The target is acyloxyacyl hydrolase from Rhodobacterales, and the sequence used here may represent one domain of the protein. The binding site lies across a series of β-strands and is largely hydrophobic, with polar and charged residues in the adjoining loops.

Target sequence: MADGTFAVAMLLLGLTDMSMNHCGTANGCLGKTDAEPRVMISAGQVLERRASAMNEIYFRYDLPYKRGPFGEAVGLSVAENGETWVGFGHTYTVNFGMTPFYGQLHAMPGLYFDNGGFDLGGPLEFRSGVELGWEARNGWRMALSYDHRSNAGIYDDNPGMETVALRVSFPTR

The starting design is a helical minibinder of 73 residues: DEDEEEEKEEELSFLAILLKQFKKVVKSLEKKSKKGSKLSKIAAKILKSAFVKFVKSMPPDERKDFIDLLSKL

Backbone model:
């Protein structure tokens, strides 16, 4: 099971960046700096046993600061069957040279409310994944994303949940 | 310059993929909305409104390239 693959990737890449570019500065490894706040809207399909089961809308706010190389965000998602997830966590963004392309990893702990929908074994759910996208000169982004929700083995049952989505985001400033 | 031309072609190719997926997602949401899904109706409305604002906010030269690409899809 690749349950923590994107979270591990985020840690490996982010901690390397932190070591190279942040730990030696006056602000330290996780120094707080300004960042562009963003609203993200994601529309996608929740996959159940690798088949499309339902649509999901997911909103995320990217907070106006970073800690070292890591951004921070809050998110709220609702699926067609009433399932709801709310969470807070971190992002790691890589811009691909001087091109408008970017990649972003995220790892976000949160609370899942099944509301009569899919039972994930308990309310604590971690949402982690990747997006690959394009950023226009006006700061708007479009991306394709894949993420995985898991309780990370905290409960006896860990069925997991996959979501593939289109994301649109924009600066709020 | 060949390197600049190649990079622009790759940018337009990936953007075309994103736009095709955007159209596909909106179409899927509209189809489910006709079947009674309130969430799909809201999602389609929000995405289409955001896309219009996105296009309107583009610098004119970027918007021209973007619209030219859309006409090919």
């Amino acid at each position: 099971m690749a349950d923590g693959t994107f979270a591990v990737a985020m840690l490996l890449l982010g901690l390397t960046d932190m070591s190279m570019n942040h730990c030696g500065t006056a602000n330290g490894c996780l120094g707080k700096t300004d960042a562009e706040p963003r609203v993200m809207i994601s529309a996608g399909q929740v996959l159940e046993r690798r088949a499309s089961a339902m649509n999901e809308i997911y909103f995320r706010y990217d907070l106006p600061y970073k800690r070292g190389p890591f951004g921070e965000a809050v998110g709220l998602s609702v699926a067609e069957n009433g399932e709801t997830w709310v969470g807070f966590g971190h992002t790691y963004t890589v811009n691909f040279g001087m091109t408008p392309f970017y990649g972003q990893l995220h790892a976000m702990p949160g609370l899942y409310f099944d509301n009569g929908g899919f039972d994930l074994g308990g309310p604590l759910e971690f949402r982690s994944g990747v997006e690959l996208g394009w950023e226009a000169r006006n700061g708007w982004r479009m991306a394709l994303s894949y993420d995985h929700r898991s309780n990370a083995g905290i409960y006896d049952d860990n069925p997991g949940m996959e979501t593939v989505a289109l994301r649109v985001s924009f600066p709020t400033r | 310059d060949e390197d600049e031309e190649e990079e622009k072609e790759e940018e337009l190719s990936f953007l075309a993929i994103l736009l095709k997926q955007f159209k596909k997602v909106v179409k899927s949401l509209e189809k489910k909305s006709k079947k009674g899904s309130k969430l799909s109706k809201i999602a389609a409305k929000i995405l289409k409104s955001a896309f219009v604002k996105f296009v309107k906010s583009m610098p004119p030269d970027e918007r021209k390239d973007f619209i030219d690409l859309l006409s090919k899809l």

Every structure and every effect described here is a computed prediction, not a measurement.

In the starting complex, binder helix 1 lays F14, L15, L18 and F22 across a target surface that includes F101, W134, M142, L144 and L166. Helix 2 runs from target E80, past I57 and F59, to W140 and N138, and helix 3 meets target R137. Each step makes one change to the binder and is compared with the current lead, the best design up to that point.

The first step applies D61Y to the starting design and is predicted to disfavor binding. Binder D61, in helix 3, forms a salt bridge with target R137. Tyrosine replaces the short carboxylate with a large, uncharged ring, and the variant cannot be placed on the target with confidence. Loss of the charge pair is a plausible cause, and D61 is retained.

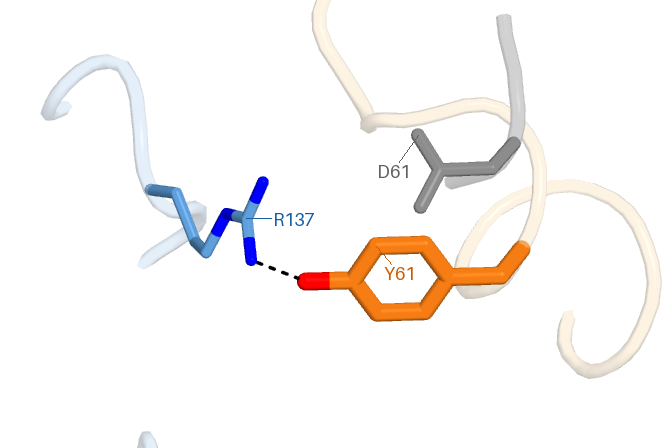
The binder change D61Y is shown beside target R137, with the old side chain in gray, the new one in orange and the target in blue. These views use one predicted model apiece and draw its polar contacts as dashes; the text counts only contacts that most of the models share.

With S40D, the predicted affinity of the binder for the target falls. Binder S40, near the beginning of helix 2, hydrogen bonds to target E80. A serine hydroxyl can donate a hydrogen bond to a carboxylate, whereas an ionized aspartate cannot and brings a like charge close to it. The variant has no dependable bound structure, so this repulsion remains an inference. Serine stays.

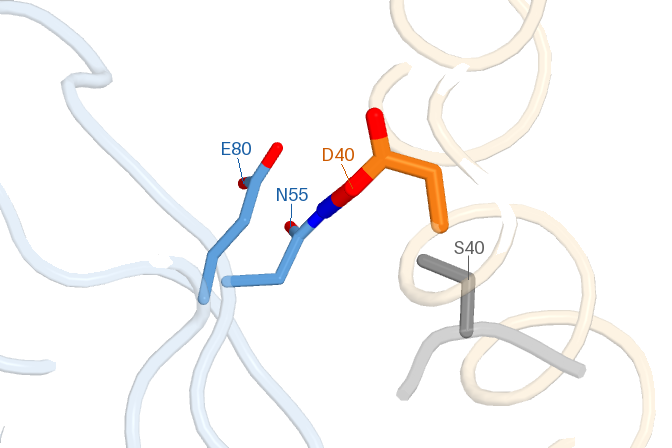
S40D is shown with target N55 and E80.

Binding is next evaluated for S37D, which hurts it in the prediction. Binder S37 lies in the loop between helices 1 and 2 and also hydrogen bonds to target E80. Again, no reliable arrangement of the complex emerges. The position probably suits a small, neutral hydrogen bond donor, a role that aspartate cannot fill, and the change is dropped.

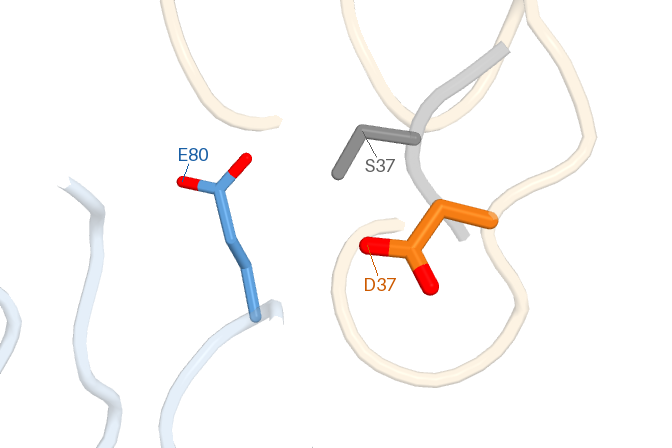
S37D is shown next to target E80.

Applied to the current lead, F54I is expected to disfavor binding. Binder F54, in helix 2, rests against target W134, A136 and W140, but where the isoleucine variant sits is uncertain. Isoleucine is also hydrophobic, yet it has a shorter reach and branches at the β-carbon, close to the backbone. The result suggests that side-chain shape matters here as well as hydrophobicity. The lead is unchanged.

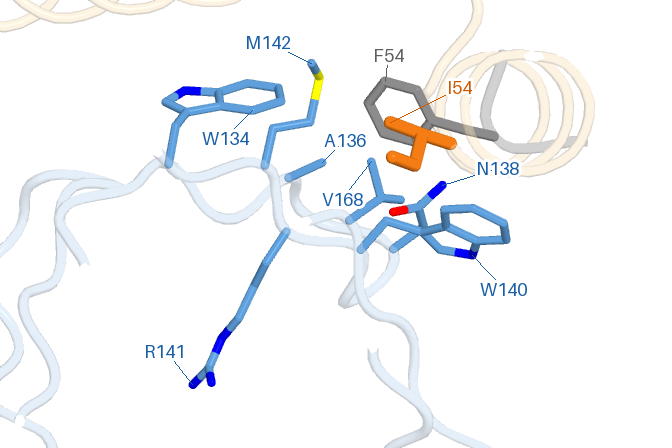
F54I is shown with the variant laid onto the earlier design's pose, among target residues including W134, A136, W140 and M142.

With E62F, the computed affinity falls. Binder E62, in helix 3, lies against target A136 and R137, forming a salt bridge to the arginine side chain and a hydrogen bond to its backbone. A phenyl ring can reproduce neither polar interaction, which may be why the variant has no well-defined binding mode. Glutamate is kept.

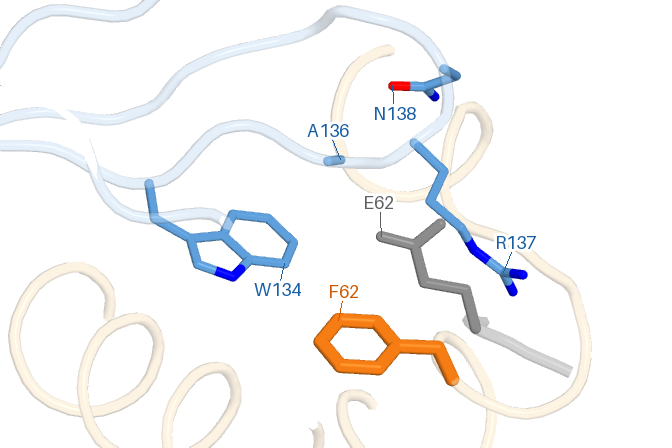
E62F is shown with the variant superimposed on the earlier design's pose, near target W134, A136, R137 and N138.

The next step tests S57I, which is predicted to hurt binding. Binder S57, at the end of helix 2, hydrogen bonds to target N138 through both side chain and backbone. Isoleucine removes the hydroxyl and adds nonpolar bulk beside a polar loop residue. Either could be responsible, but the modelled complex is too uncertain to distinguish them. The starting design remains the lead.

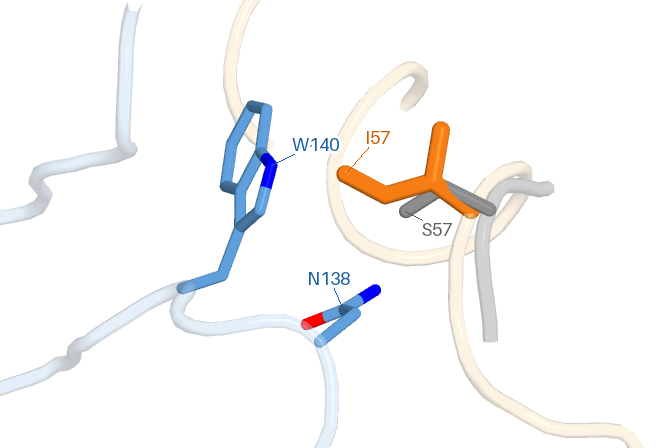
S57I is shown with target N138 and W140.

Applied to the current lead, S49K is about binding-neutral in the prediction. Binder position 49 belongs to helix 2, and neither serine nor lysine makes a persistent contact with the target. Elsewhere, binder K32 loses its contact with target N55 at little apparent cost. A position outside the interface can presumably accept a long, charged side chain, but the change offers no clear advantage and is not carried forward.

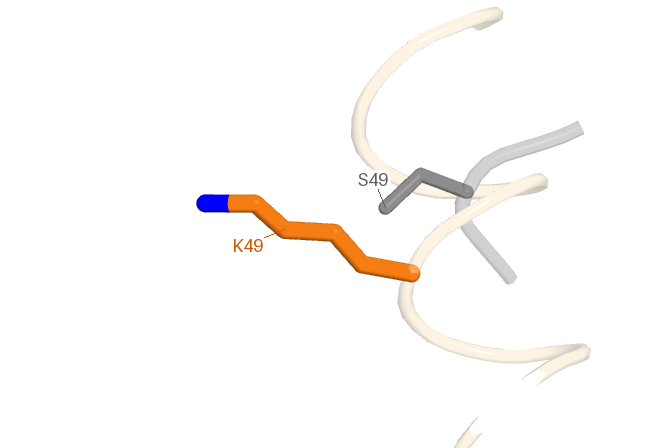
S49K is shown with no target residue close enough to be drawn.

With V25T, the predicted affinity rises, and the variant becomes the current lead. Binder V25, in helix 1, only grazes target A43 and L166, and threonine does the same. The two side chains are nearly identical in shape, with a hydroxyl in place of a methyl group, so little packing is at stake. Binder F14 also loses its contact with target W134. These contacts do not explain the improvement.

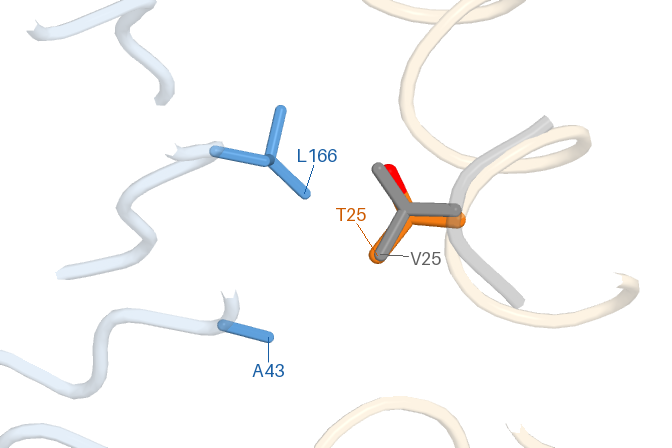
V25T is shown with target A43 and L166.

Binding is then evaluated for A50P, which is predicted to hurt it severely. Binder A50 sits within helix 2, against target W140. Proline lacks the amide hydrogen needed for helical hydrogen bonding, and its ring tends to kink a helix. The variant yields no trustworthy complex, and a likely reason is distortion of a helix that carries much of the interface. Alanine is retained.

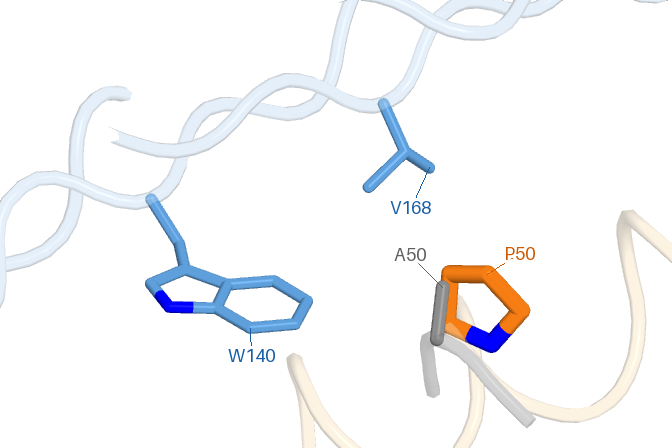
A50P is shown with target W140 and V168.

Applied to the current lead, L15V strongly favors predicted binding. Binder L15, in helix 1, contacts target W134, and valine preserves that contact. The differences appear in its neighbors: binder E11 now lies against W134 and hydrogen bonds to it, and binder F14 regains its contact with the same tryptophan. Farther away, binder K32 parts from target N55. The shorter side chain may allow this part of helix 1 to settle more closely around the indole ring, so that trimming one residue benefits others. The new lead carries L15V/V25T.

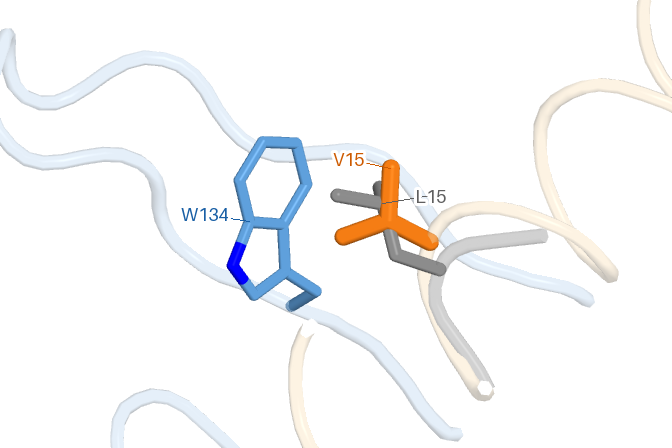
L15V is shown beside target W134.

With S37Y, the modelled affinity falls sharply. Tyrosine in the binder loop leans against target E80 but does not keep the hydrogen bond made by serine. Helix 2 gains contacts, with binder L47, A50 and F51 meeting target L166, V168 and M142, respectively. Binder E11, however, loses its packing against target P100 and W134 and its hydrogen bond to W134. The bulky ring appears to shift the binder, trading valuable interactions for less useful ones. As with S37D, the result points to a need for a small hydrogen bond donor, and serine stays.

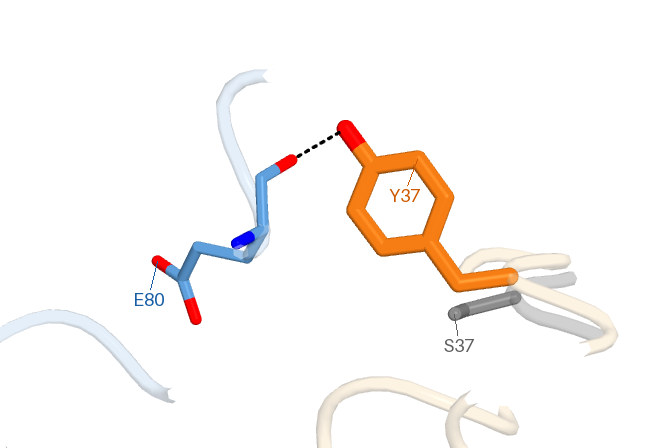
S37Y is shown near target E80, with the old binder laid onto the new pose.

The next step evaluates E11L, which greatly hurts computed binding. In the current lead, binder E11 in helix 1 touches target P100, F101 and W134 and hydrogen bonds to the tryptophan. Leucine keeps the contacts with P100 and F101 but no longer engages W134, while binder F22 gains a contact with target V168. Although tryptophan is mostly nonpolar, its indole NH is a donor that glutamate can satisfy and leucine cannot. This supports the inference that the interaction of E11 with W134 contributes to the benefit of L15V. The change is discarded.

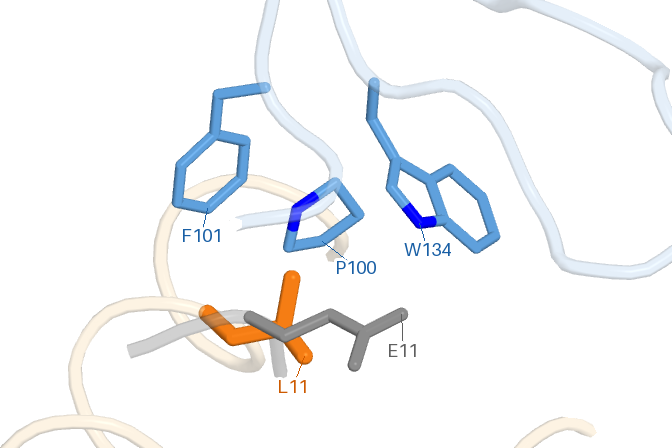
E11L is shown with target P100, F101 and W134.

Applied to the current lead, F54M is predicted to favor binding. In this lead, binder F54 contacts target W134, A136, N138 and W140 and makes a backbone hydrogen bond to N138. Methionine retains that bond and the packing against W140, gives up the other packing, and reaches target M142. Nearby, binder I46 gains target F59, binder L47 exchanges target A43 for L166, and binder L19 and A50 lose target M142 and W140, respectively. A long, flexible, unbranched side chain may fit this space better than either a rigid ring or isoleucine, although F54I was tested in an earlier lead. F54M is carried forward.

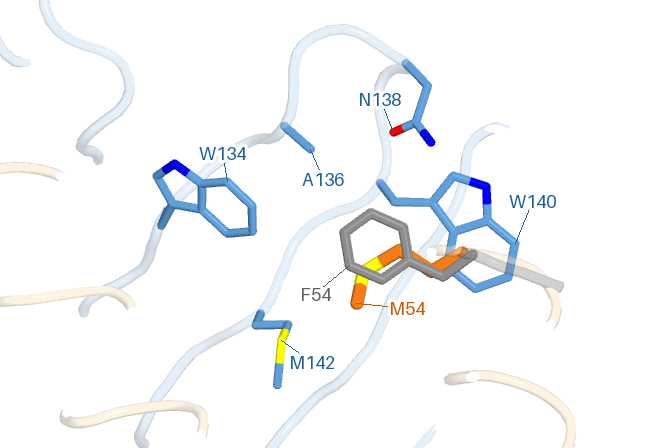
F54M is shown with target W134, A136, N138, W140 and M142.

With Q21E, the expected affinity stays about where it was. Binder Q21, in helix 1, lies against target L144 and L166, and glutamate keeps both contacts, probably because the two side chains share the same methylene stem. Binder S28 gains a hydrogen bond to target N55, binder S57 a backbone hydrogen bond to target N138, and binder M58 a contact with target W134, while binder L47 loses target L166. These adjustments bring no net benefit, and glutamine remains.

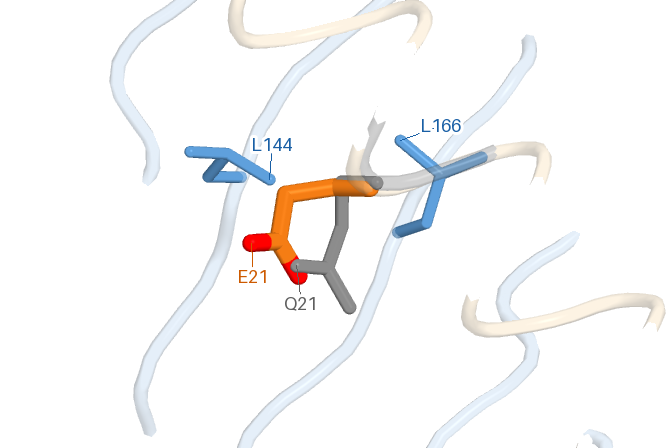
Q21E is shown with target L144 and L166.

Binding is evaluated for M58Y, which is predicted to hurt it. Binder M58, in the loop between helices 2 and 3, only brushes target W134, A136 and N138. Tyrosine sits against W134, A136 and R137 and hydrogen bonds to W134, and binder T25, L47 and A50 gain contacts with target L166, V168 and W140, respectively. In exchange, binder E11, L29 and L39 lose their respective packing against target W134, N55 and A79. The ring may crowd the arrangement around W134, so that new local contacts come at the expense of the overall fit. Methionine is kept.

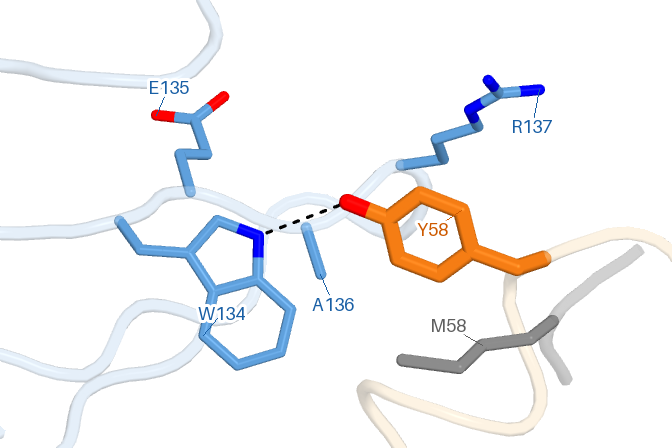
M58Y is shown with target W134, E135, A136 and R137, with the old binder superimposed on the new pose.

The best design overall carries L15V/V25T/F54M. Its interface is modelled with confidence, and it is predicted to bind far better than the starting design.

Final sequence: DEDEEEEKEEELSFVAILLKQFKKTVKSLEKKSKKGSKLSKIAAKILKSAFVKMVKSMPPDERKDFIDLLSKL

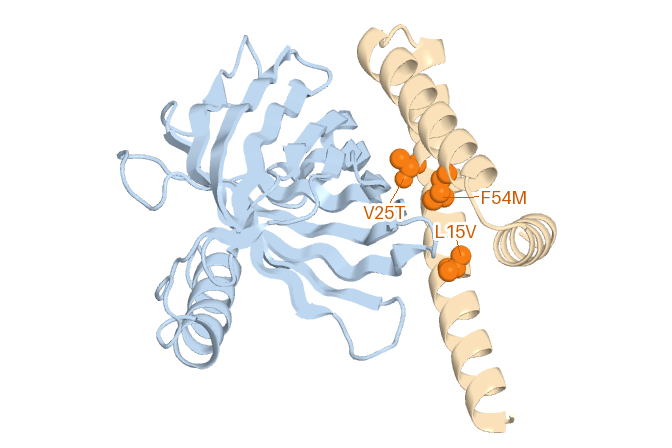
The whole final complex is shown with the target in pale blue, the binder in pale orange and the side chains of L15V/V25T/F54M as orange spheres.

For this target, the predictions favor a hydrophobic binding face bordered by well-matched polar groups. Binder F14, L18 and F22 in helix 1 and L39, A43, I46 and L47 in helix 2 cover the target strands, although none of these positions is varied here. Around target W134, the favored combination is a compact hydrophobic residue at binder position 15 and a hydrogen bond acceptor, glutamate, at position 11. Beside target W140 and M142, binder position 54 does better with flexible methionine than with phenylalanine, and worse with isoleucine. Threonine is preferred to valine at binder position 25, for reasons the contacts leave open.

At the edges, the predictions favor small hydroxyl side chains at binder positions 37 and 40 for target E80, serine at position 57 for target N138, and acidic residues at positions 61 and 62 for target R137. They disfavor negative charge next to E80, bulky or nonpolar replacements for these polar partners, proline within helix 2, and tyrosine at binder position 58, even where such changes add contacts.